Mutations in a minibinder against a Curtobacterium immunity protein

The target is a contact-dependent growth inhibition system immunity protein from an unclassified Curtobacterium.

Target sequence: MKPSLERLRELGALAPHVYDFLAAYFNYDWDLDYADAESLYADSLDRLRPTARDQYVAEARLLERELPDDESVLEYIYWVGAAIDFEGDFGVSPVEWLRGLVERLEHPRPLPSDHRESSSG

Starting binder sequence: SLREIVERLISETFRIAFEITRRVQTEEDFDRVNALTRRLMALKKALGAAADDDDEAKEAIRDGLAVIKREAEELLAEVKRKN

Computed backbone of the complex, before any changes:
Amino acid sequence: MKPSLERLRELGALAPHVYDFLAAYFNYDWDLDYADAESLYADSLDRLRPTARDQYVAEARLLERELPDDESVLEYIYWVGAAIDFEGDFGVSPVEWLRGLVERLEHPRPLPSDHRESSSG
Amino acid sequence: SLREIVERLISETFRIAFEITRRVQTEEDFDRVNALTRRLMALKKALGAAADDDDEAKEAIRDGLAVIKREAEELLAEVKRKN
Repeated sequence: MKPSLERLRELGALAPHVYDFLAAYFNYDWDLDYADAESLYADSLDRLRPTARDQYVAEARLLERELPDDESVLEYIYWVGAAIDFEGDFGVSPVEWLRGLVERLEHPRPLPSDHRESSSG
Repeated sequence: SLREIVERLISETFRIAFEITRRVQTEEDFDRVNALTRRLMALKKALGAAADDDDEAKEAIRDGLAVIKREAEELLAEVKRKN
């Protein structure tokens, strides 16, 4: 179902940190700064402190509940102004992309620079 | 390089589309800028797929972008008049 402009604005206000993240990192030139979406996530989402991460998770989960189909997710991303090619950049549908965003926020990956002194060993 | 010229044109056109999006007041105008954005994303994808030495592909993309940019500039002016 296609959300109204009024609804999109409301969701942006309810999920402002995710809005700011999407607008700032997935700007129209993002693929000049990052080789792929994985490197973008590593530089951004994986670096969130736990308290900030909890807020991002809550907001992303809200968006997932309120944007239940591909059209609604796509309309929200257009409204935000994020330059995401769901199929090309992630190989998934818009709904699957949003689920993946929630998953990445919940389960950040170790930073590459930590490998030299990795605690996993 | 021709790739850099086309990349800059893409960036300029996205900036216009984003400005329209921030200004639209109606569902109709939102749909219009989204149609432009969809076409722009397709050309960006085509540029990424074009071989570095494929000047014909890059020139075709540049030509398509010129059309989209003109349309975006016209829509932006129209939306500004409505505000």

Every structure and every effect on binding described here is a computed prediction, not a measurement.

Q: The binder's Lys44, in helix 2, forms a salt bridge with target Asp31. What does K44R do?

A: Predicted binding is reduced, so the starting design remains the running best. Arg44 pairs with target Asp89 instead, and binder Arg15 loses its hydrogen bond to target Tyr28. Since the charge is conserved, the shape or reach of the side chain probably matters here.

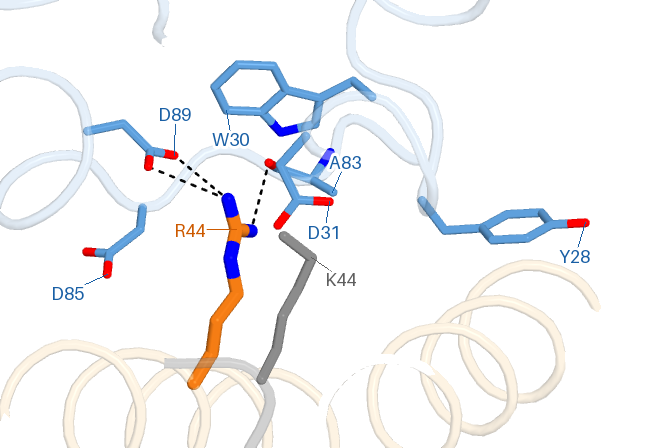
K44R near target Tyr28, Asp31 and Asp89, with the old side chain gray, the new one orange and target residues blue. Only one of the repeated predictions is pictured each time, with dashes for its possible hydrogen bonds; the text counts only contacts that most of the models share.

Q: Binder Glu7, in helix 1, has no steady target contact, while Asn34, in helix 2, rests against target Tyr78. How does a mutant with E7Q and N34V fare?

A: It is favored by the calculation and becomes the running best. Gln7 reaches target Leu32 and Val34 stays against Tyr78, although binder Arg15 loses its hydrogen bond. Valine may suit the aromatic ring better than a polar amide, and glutamine removes a negative charge near an acidic stretch of the target. Neither mutation can be credited alone.

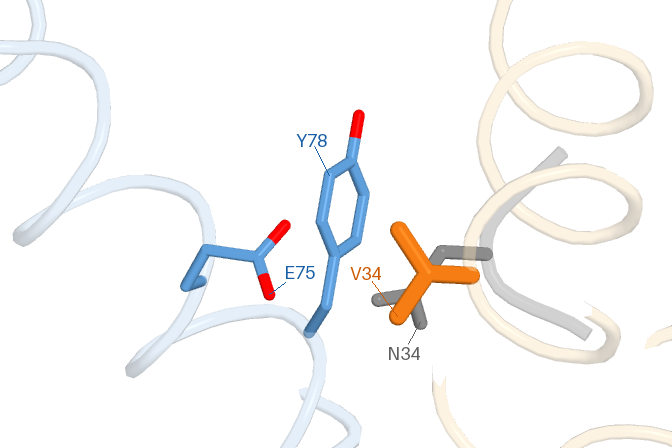
N34V beside target Glu75 and Tyr78.

Q: Phe30, in the binder's helix 2, lies against target Leu5, Leu8 and Trp79. What follows from F30M?

A: Predicted affinity is lower, and Phe30 stays. Met30 keeps target Leu5 and Trp79 but not Leu8. Elsewhere, binder Thr21 parts from target Trp79 and binder Met41 from target Ile84, while binder Arg22 gains a hydrogen bond to target Tyr19. The cost may lie in this wider rearrangement.

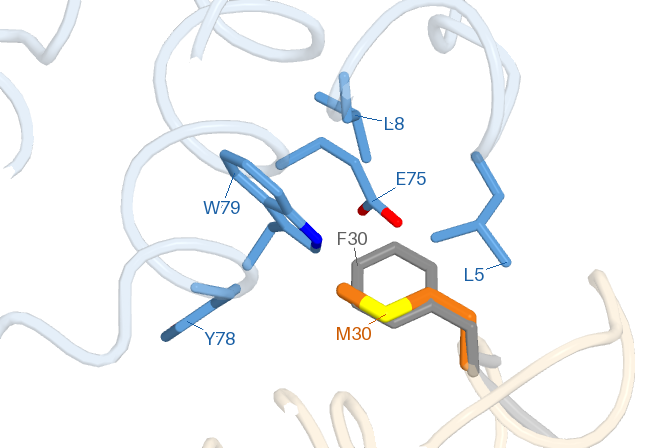
F30M among target Leu5, Leu8 and Trp79.

Q: Binder Phe18, in helix 1, sits against target Gly81. What is the effect of F18I?

A: Predicted binding is improved, and the mutation is carried forward. Ile18 touches target Tyr28 as well as Gly81, and binder Arg22 now hydrogen bonds to target Tyr19 and the backbone of Trp79 and Val80. A smaller aliphatic side chain plausibly lets the helix settle more comfortably against this loop.

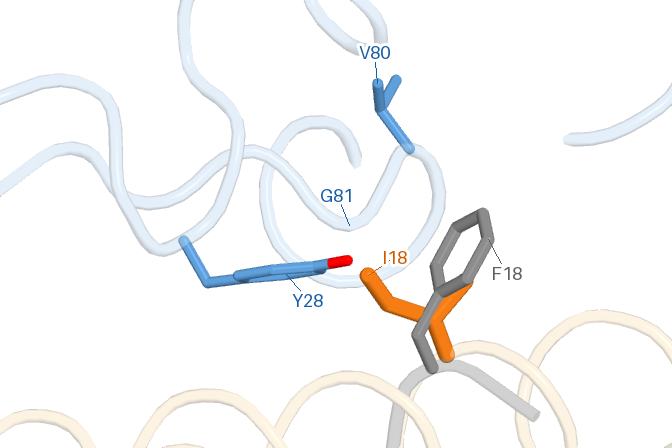
F18I with target Tyr28, Val80 and Gly81.

Q: Ala35, in the binder's helix 2, makes no lasting contact with the target. How does A35E compare with the running best?

A: It scores about level and is not kept. Glu35 finds no partner either, which suggests that the position lies outside the interface.

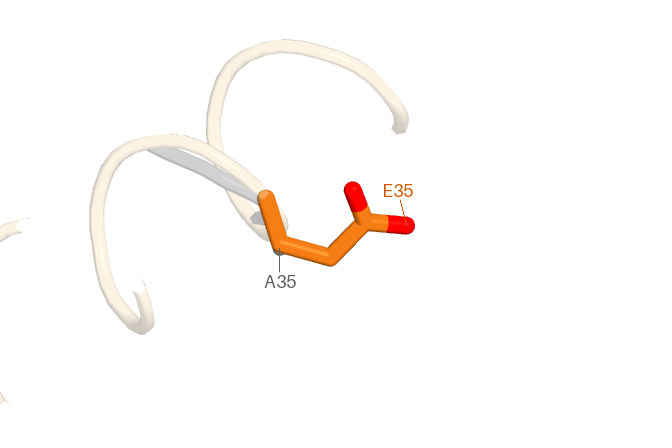
A35E, with no target residue close enough to be drawn.

Q: Binder Ile10, in helix 1, also lacks a steady target contact. What happens with I10G?

A: The mutant scores above the running best and replaces it. Gly10 only grazes target Tyr28, but binder Gln7 now packs against that ring, and binder Phe14 gains target Gly81 and Ala83. Glycine usually destabilizes a helix, yet removing bulk here may give its neighbors room to fit the target.

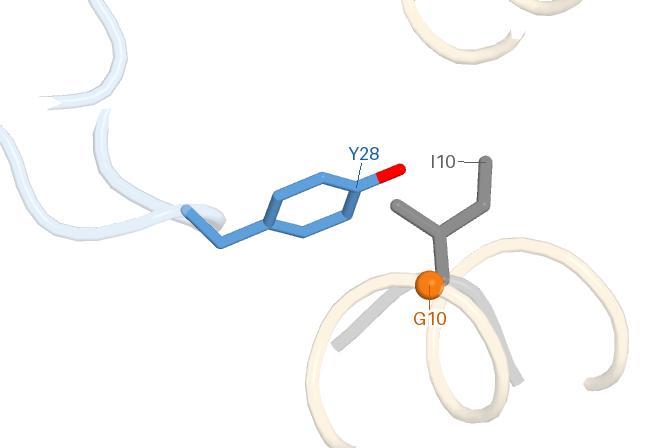
I10G next to target Tyr28.

Q: Binder Gly10 grazes target Tyr28, and binder Phe30 contacts target Leu5, Leu8 and Trp79. What do G10E and F30Y do together?

A: Predicted affinity is much lower, and both are dropped. Tyr30 keeps the same partners and Glu10 still brushes Tyr28, but binder Gln7 loses target Tyr28 and Asp29, and binder Phe14 loses target Ala83. These losses cluster around position 10, casting suspicion on the glutamate, though a cost from the tyrosine hydroxyl cannot be excluded.

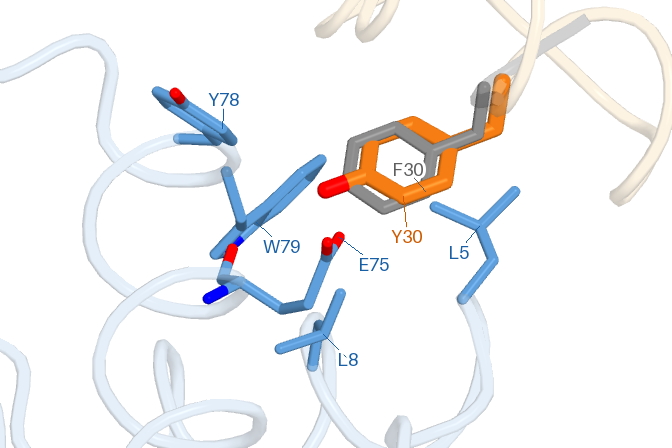
F30Y facing target Leu5, Leu8 and Trp79.

Q: In the binder's helix 2, Arg38 leans on target Tyr78 and Lys45 forms a salt bridge with target Asp85. What comes of R38I with K45M?

A: Predicted binding is essentially unchanged, so neither is adopted. Ile38 still meets Tyr78, and Met45 lies against Asp85 without a charge pair. Unless the mutations offset each other, neither positive charge seems essential.

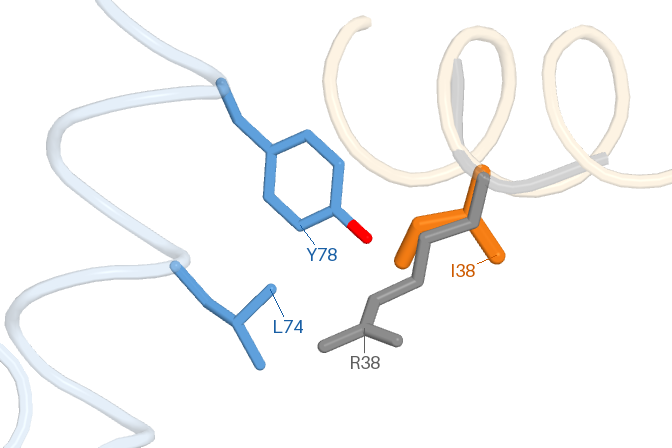
R38I near target Leu74 and Tyr78.

Q: Binder Arg22, in helix 1, hydrogen bonds to target Tyr19 and the backbone of Val80, while binder Gly10 skims target Tyr28. How does G10E with R22E fare?

A: The calculation strongly disfavors the pair, and the running best stands. Glu22 gives up those bonds for a faint contact with target Arg9, and Glu10 has no steady partner. Binder Gln7 again loses target Tyr28 and Asp29. The repeated loss points toward G10E, but glutamate also cannot donate arginine's hydrogen bonds, so both mutations may contribute.

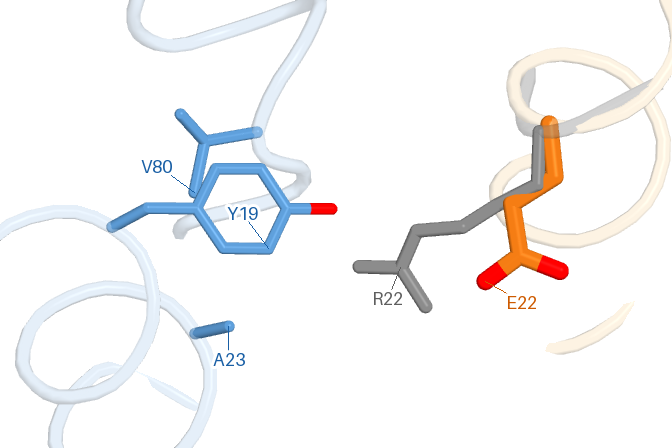
R22E with target Tyr19, Ala23 and Val80.

Q: Binder Phe30 nestles among target Leu5, Leu8 and Trp79, and binder Lys45 pairs with target Asp85. What is the result of F30H with K45H?

A: Predicted affinity hardly moves, and the mutant is set aside. His30 retains only Leu5, His45 hydrogen bonds to Asp85, and binder Arg38 gains a salt bridge with target Glu75. The new contacts may compensate, or the lost packing may count for little.

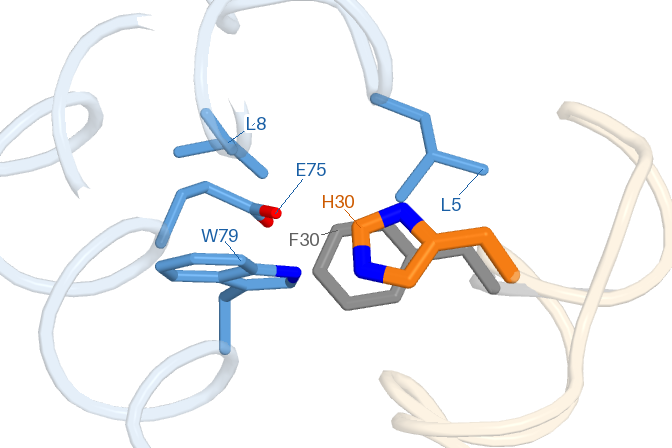
F30H near target Leu5, Leu8, Glu75 and Trp79.

Q: The binder's own Asp31, in helix 2, forms a salt bridge with target Lys2 but sits near the like charge of target Glu75. What does D31E change?

A: The calculation has no clear preference, so aspartate stays. Glu31 keeps the bridge and avoids the close approach to Glu75, which suggests that the repulsion is minor.

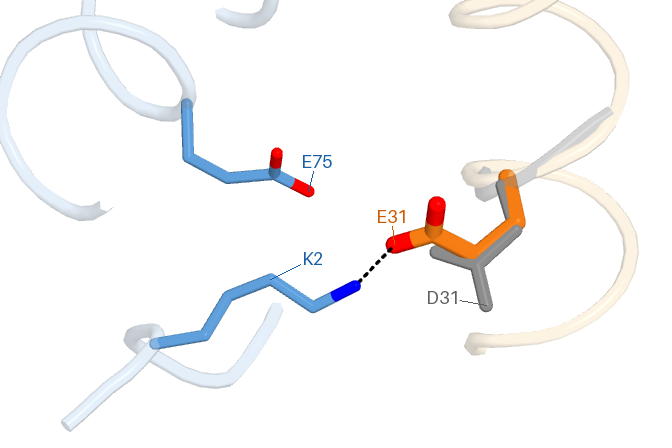
D31E with target Lys2 and Glu75.

Q: What if D31K reverses the charge of that same binder aspartate, the partner of target Lys2?

A: Predicted binding is again about the same, and the mutation is not retained. Lys31 has no steady target contact. The salt bridge apparently adds little, or its loss is balanced by relief from the repulsion.

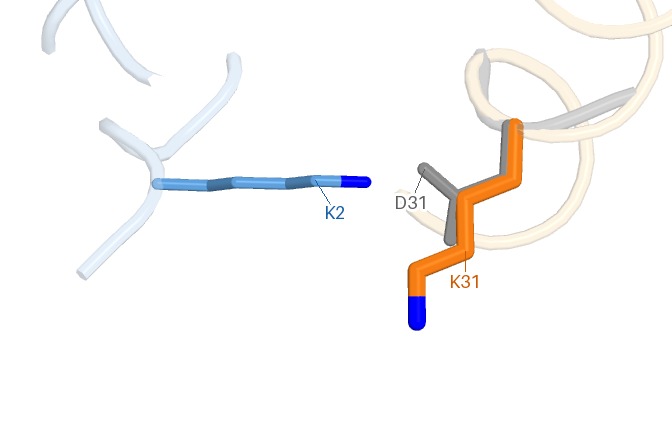
D31K near target Lys2.

Q: Binder Ser11, in helix 1, touches target Tyr28 and hydrogen bonds to target Asp29. Where does S11T rank?

A: It scores alongside the running best, which keeps serine. Thr11 preserves the hydrogen bond and packs against Asp29 in place of Tyr28, seemingly an even trade.

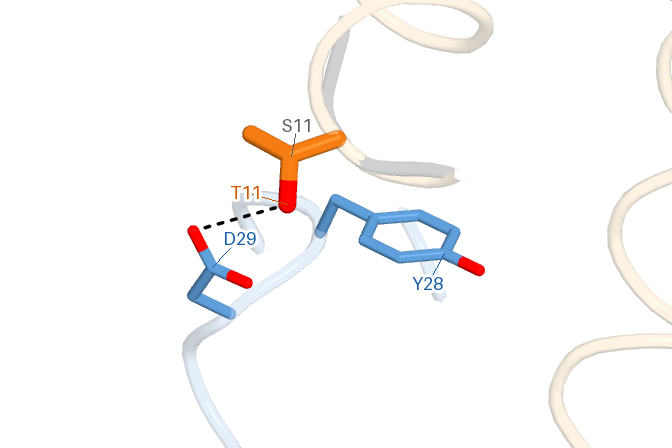
S11T beside target Tyr28 and Asp29.

Q: S11F puts an aromatic ring in place of that binder serine, which contacts target Tyr28 and Asp29. What is the outcome?

A: Predicted affinity is similar, and Ser11 remains. Phe11 lies against Tyr28 without bonding to Asp29, and binder Gln7 loses its contact with Tyr28. Neither small size nor a hydroxyl appears to be required here.

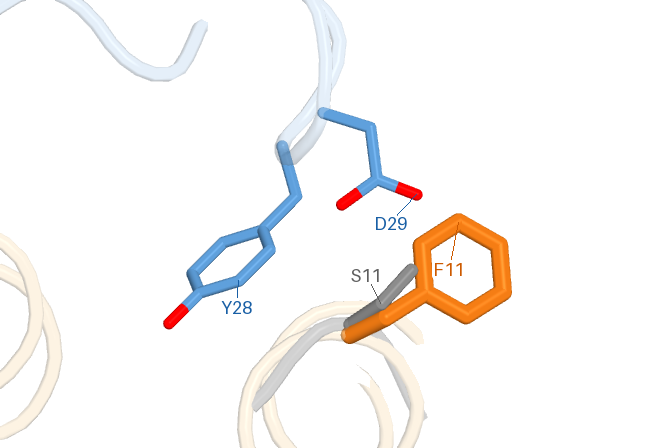
S11F beside target Tyr28 and Asp29.

Q: Binder Phe30 spans target Leu5, Leu8 and Trp79. How does F30V compare?

A: Predicted binding is effectively unchanged, so Phe30 is retained. Val30 reaches only Leu5, while binder Thr21 gains a hydrogen bond to the backbone of target Trp79. Valine and histidine both give up Leu8 without a net penalty, so that loss alone cannot account for the methionine result, which the local contacts leave unexplained.

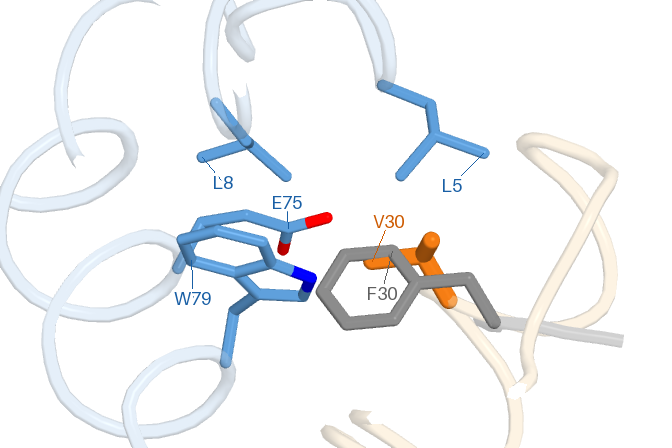
F30V with target Leu5, Leu8 and Trp79.

Q: Phe14, in the binder's helix 1, packs against target Tyr28, Gly81 and Ala83. What does F14R do?

A: This mutant scores below the running best and is discarded. Arg14 hydrogen bonds to the backbone of target Ala23 and Gly81 and lies along Asn27 and Tyr28, but binder Gln7 and Ser11 both come away from Tyr28. The new bonds probably fail to repay the lost packing and the cost of partly burying a charge.

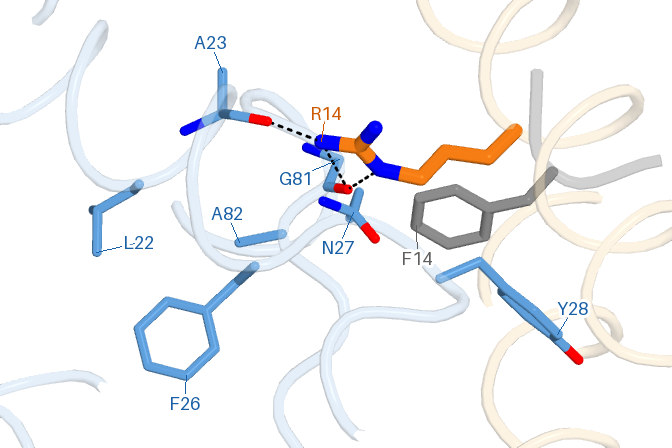
F14R among target Ala23, Asn27, Tyr28 and Gly81.

Q: In the running best, binder Ile18 rests on target Gly81. What happens with I18L?

A: The two score about equally, and isoleucine stays. Leu18 makes only light contact with target Val80 and Gly81. The earlier gain at this position may therefore owe more to removing phenylalanine's bulk than to isoleucine's exact shape.

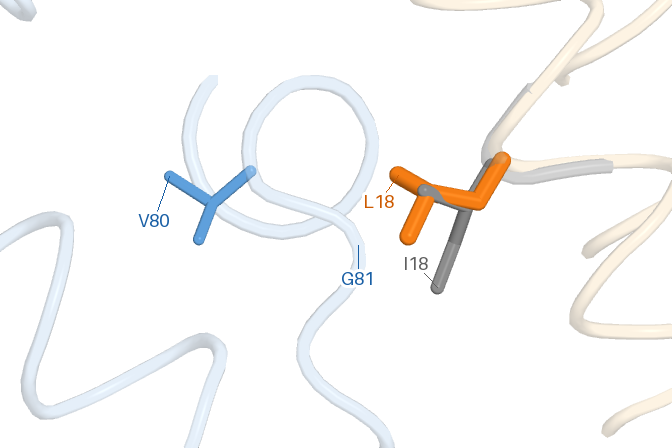
I18L next to target Val80 and Gly81.

Q: Binder Arg38 lies along target Tyr78. What is the effect of R38M?

A: There is no appreciable change in predicted affinity, and the mutation is left out. Met38 keeps the Tyr78 contact, as isoleucine does, so the hydrocarbon part of the side chain seems sufficient.

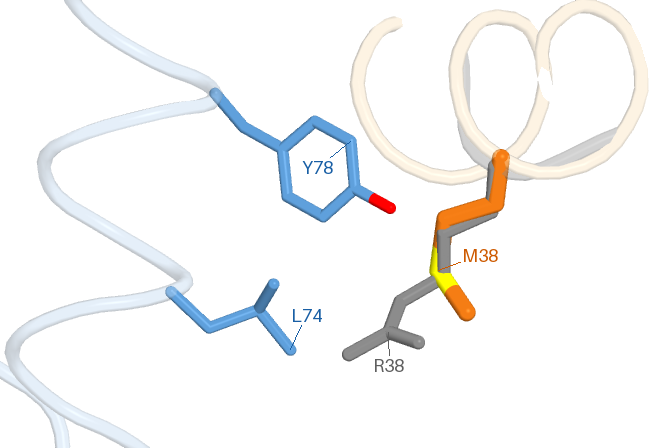
R38M near target Leu74 and Tyr78.

Q: Binder Ser11 contacts target Tyr28 and Asp29. Binder Lys44 packs against Tyr28, hydrogen bonds to its backbone and pairs with target Asp31. How does S11D with K44Q fare?

A: Predicted binding is sharply reduced, and neither is kept. Asp11 places a negative charge beside target Asp29, while Gln44 still touches Tyr28 but loses both polar interactions. Each mutation makes the binder more negative opposite an acidic patch, a likely cause, though their shares cannot be separated.

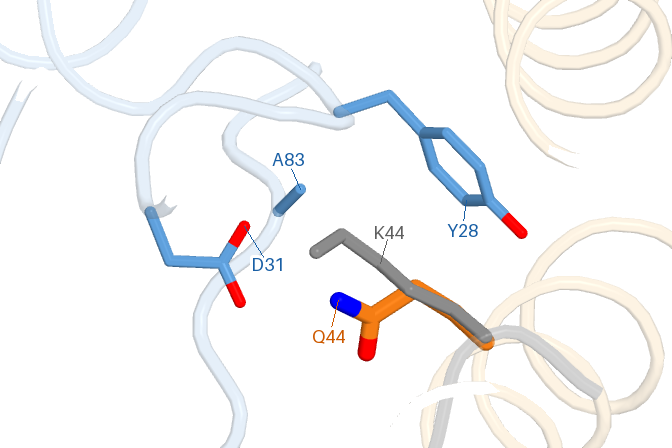
K44Q with target Tyr28, Asp31 and Ala83.

The best design overall carries E7Q, I10G, F18I and N34V. Its predicted affinity is far higher than that of the start, and its interface is modelled with confidence.

Final binder sequence: SLREIVQRLGSETFRIAIEITRRVQTEEDFDRVVALTRRLMALKKALGAAADDDDEAKEAIRDGLAVIKREAEELLAEVKRKN

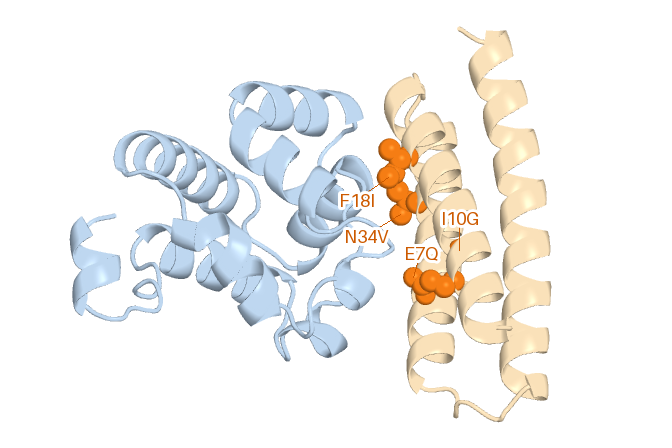
The final complex, with the target pale blue, the binder pale orange and the side chains that differ from the start as orange spheres.

In the binder's helix 1, the predictions favor a close fit around target Tyr28 and Gly81: glycine at 10, phenylalanine over arginine at 14, and a medium aliphatic residue at 18. Binder Gln7 and Arg22 supply hydrogen bonds on either side, although neither is tested alone. In helix 2, they favor lysine at 44 facing target Asp31 and, in combination with Gln7, valine at 34 against target Tyr78. Binder Phe30 covers target Leu5, Leu8 and Trp79, though valine does about as well.

Binder positions 31, 35, 38 and 45 tolerate the substitutions tried, and position 11 accepts threonine or phenylalanine. The predictions disfavor phenylalanine at 18, methionine at 30 and arginine at 44. The largest predicted losses all come from double mutants that add an acidic residue at 10, 11 or 22, so extra negative charge on this side of helix 1 is best avoided.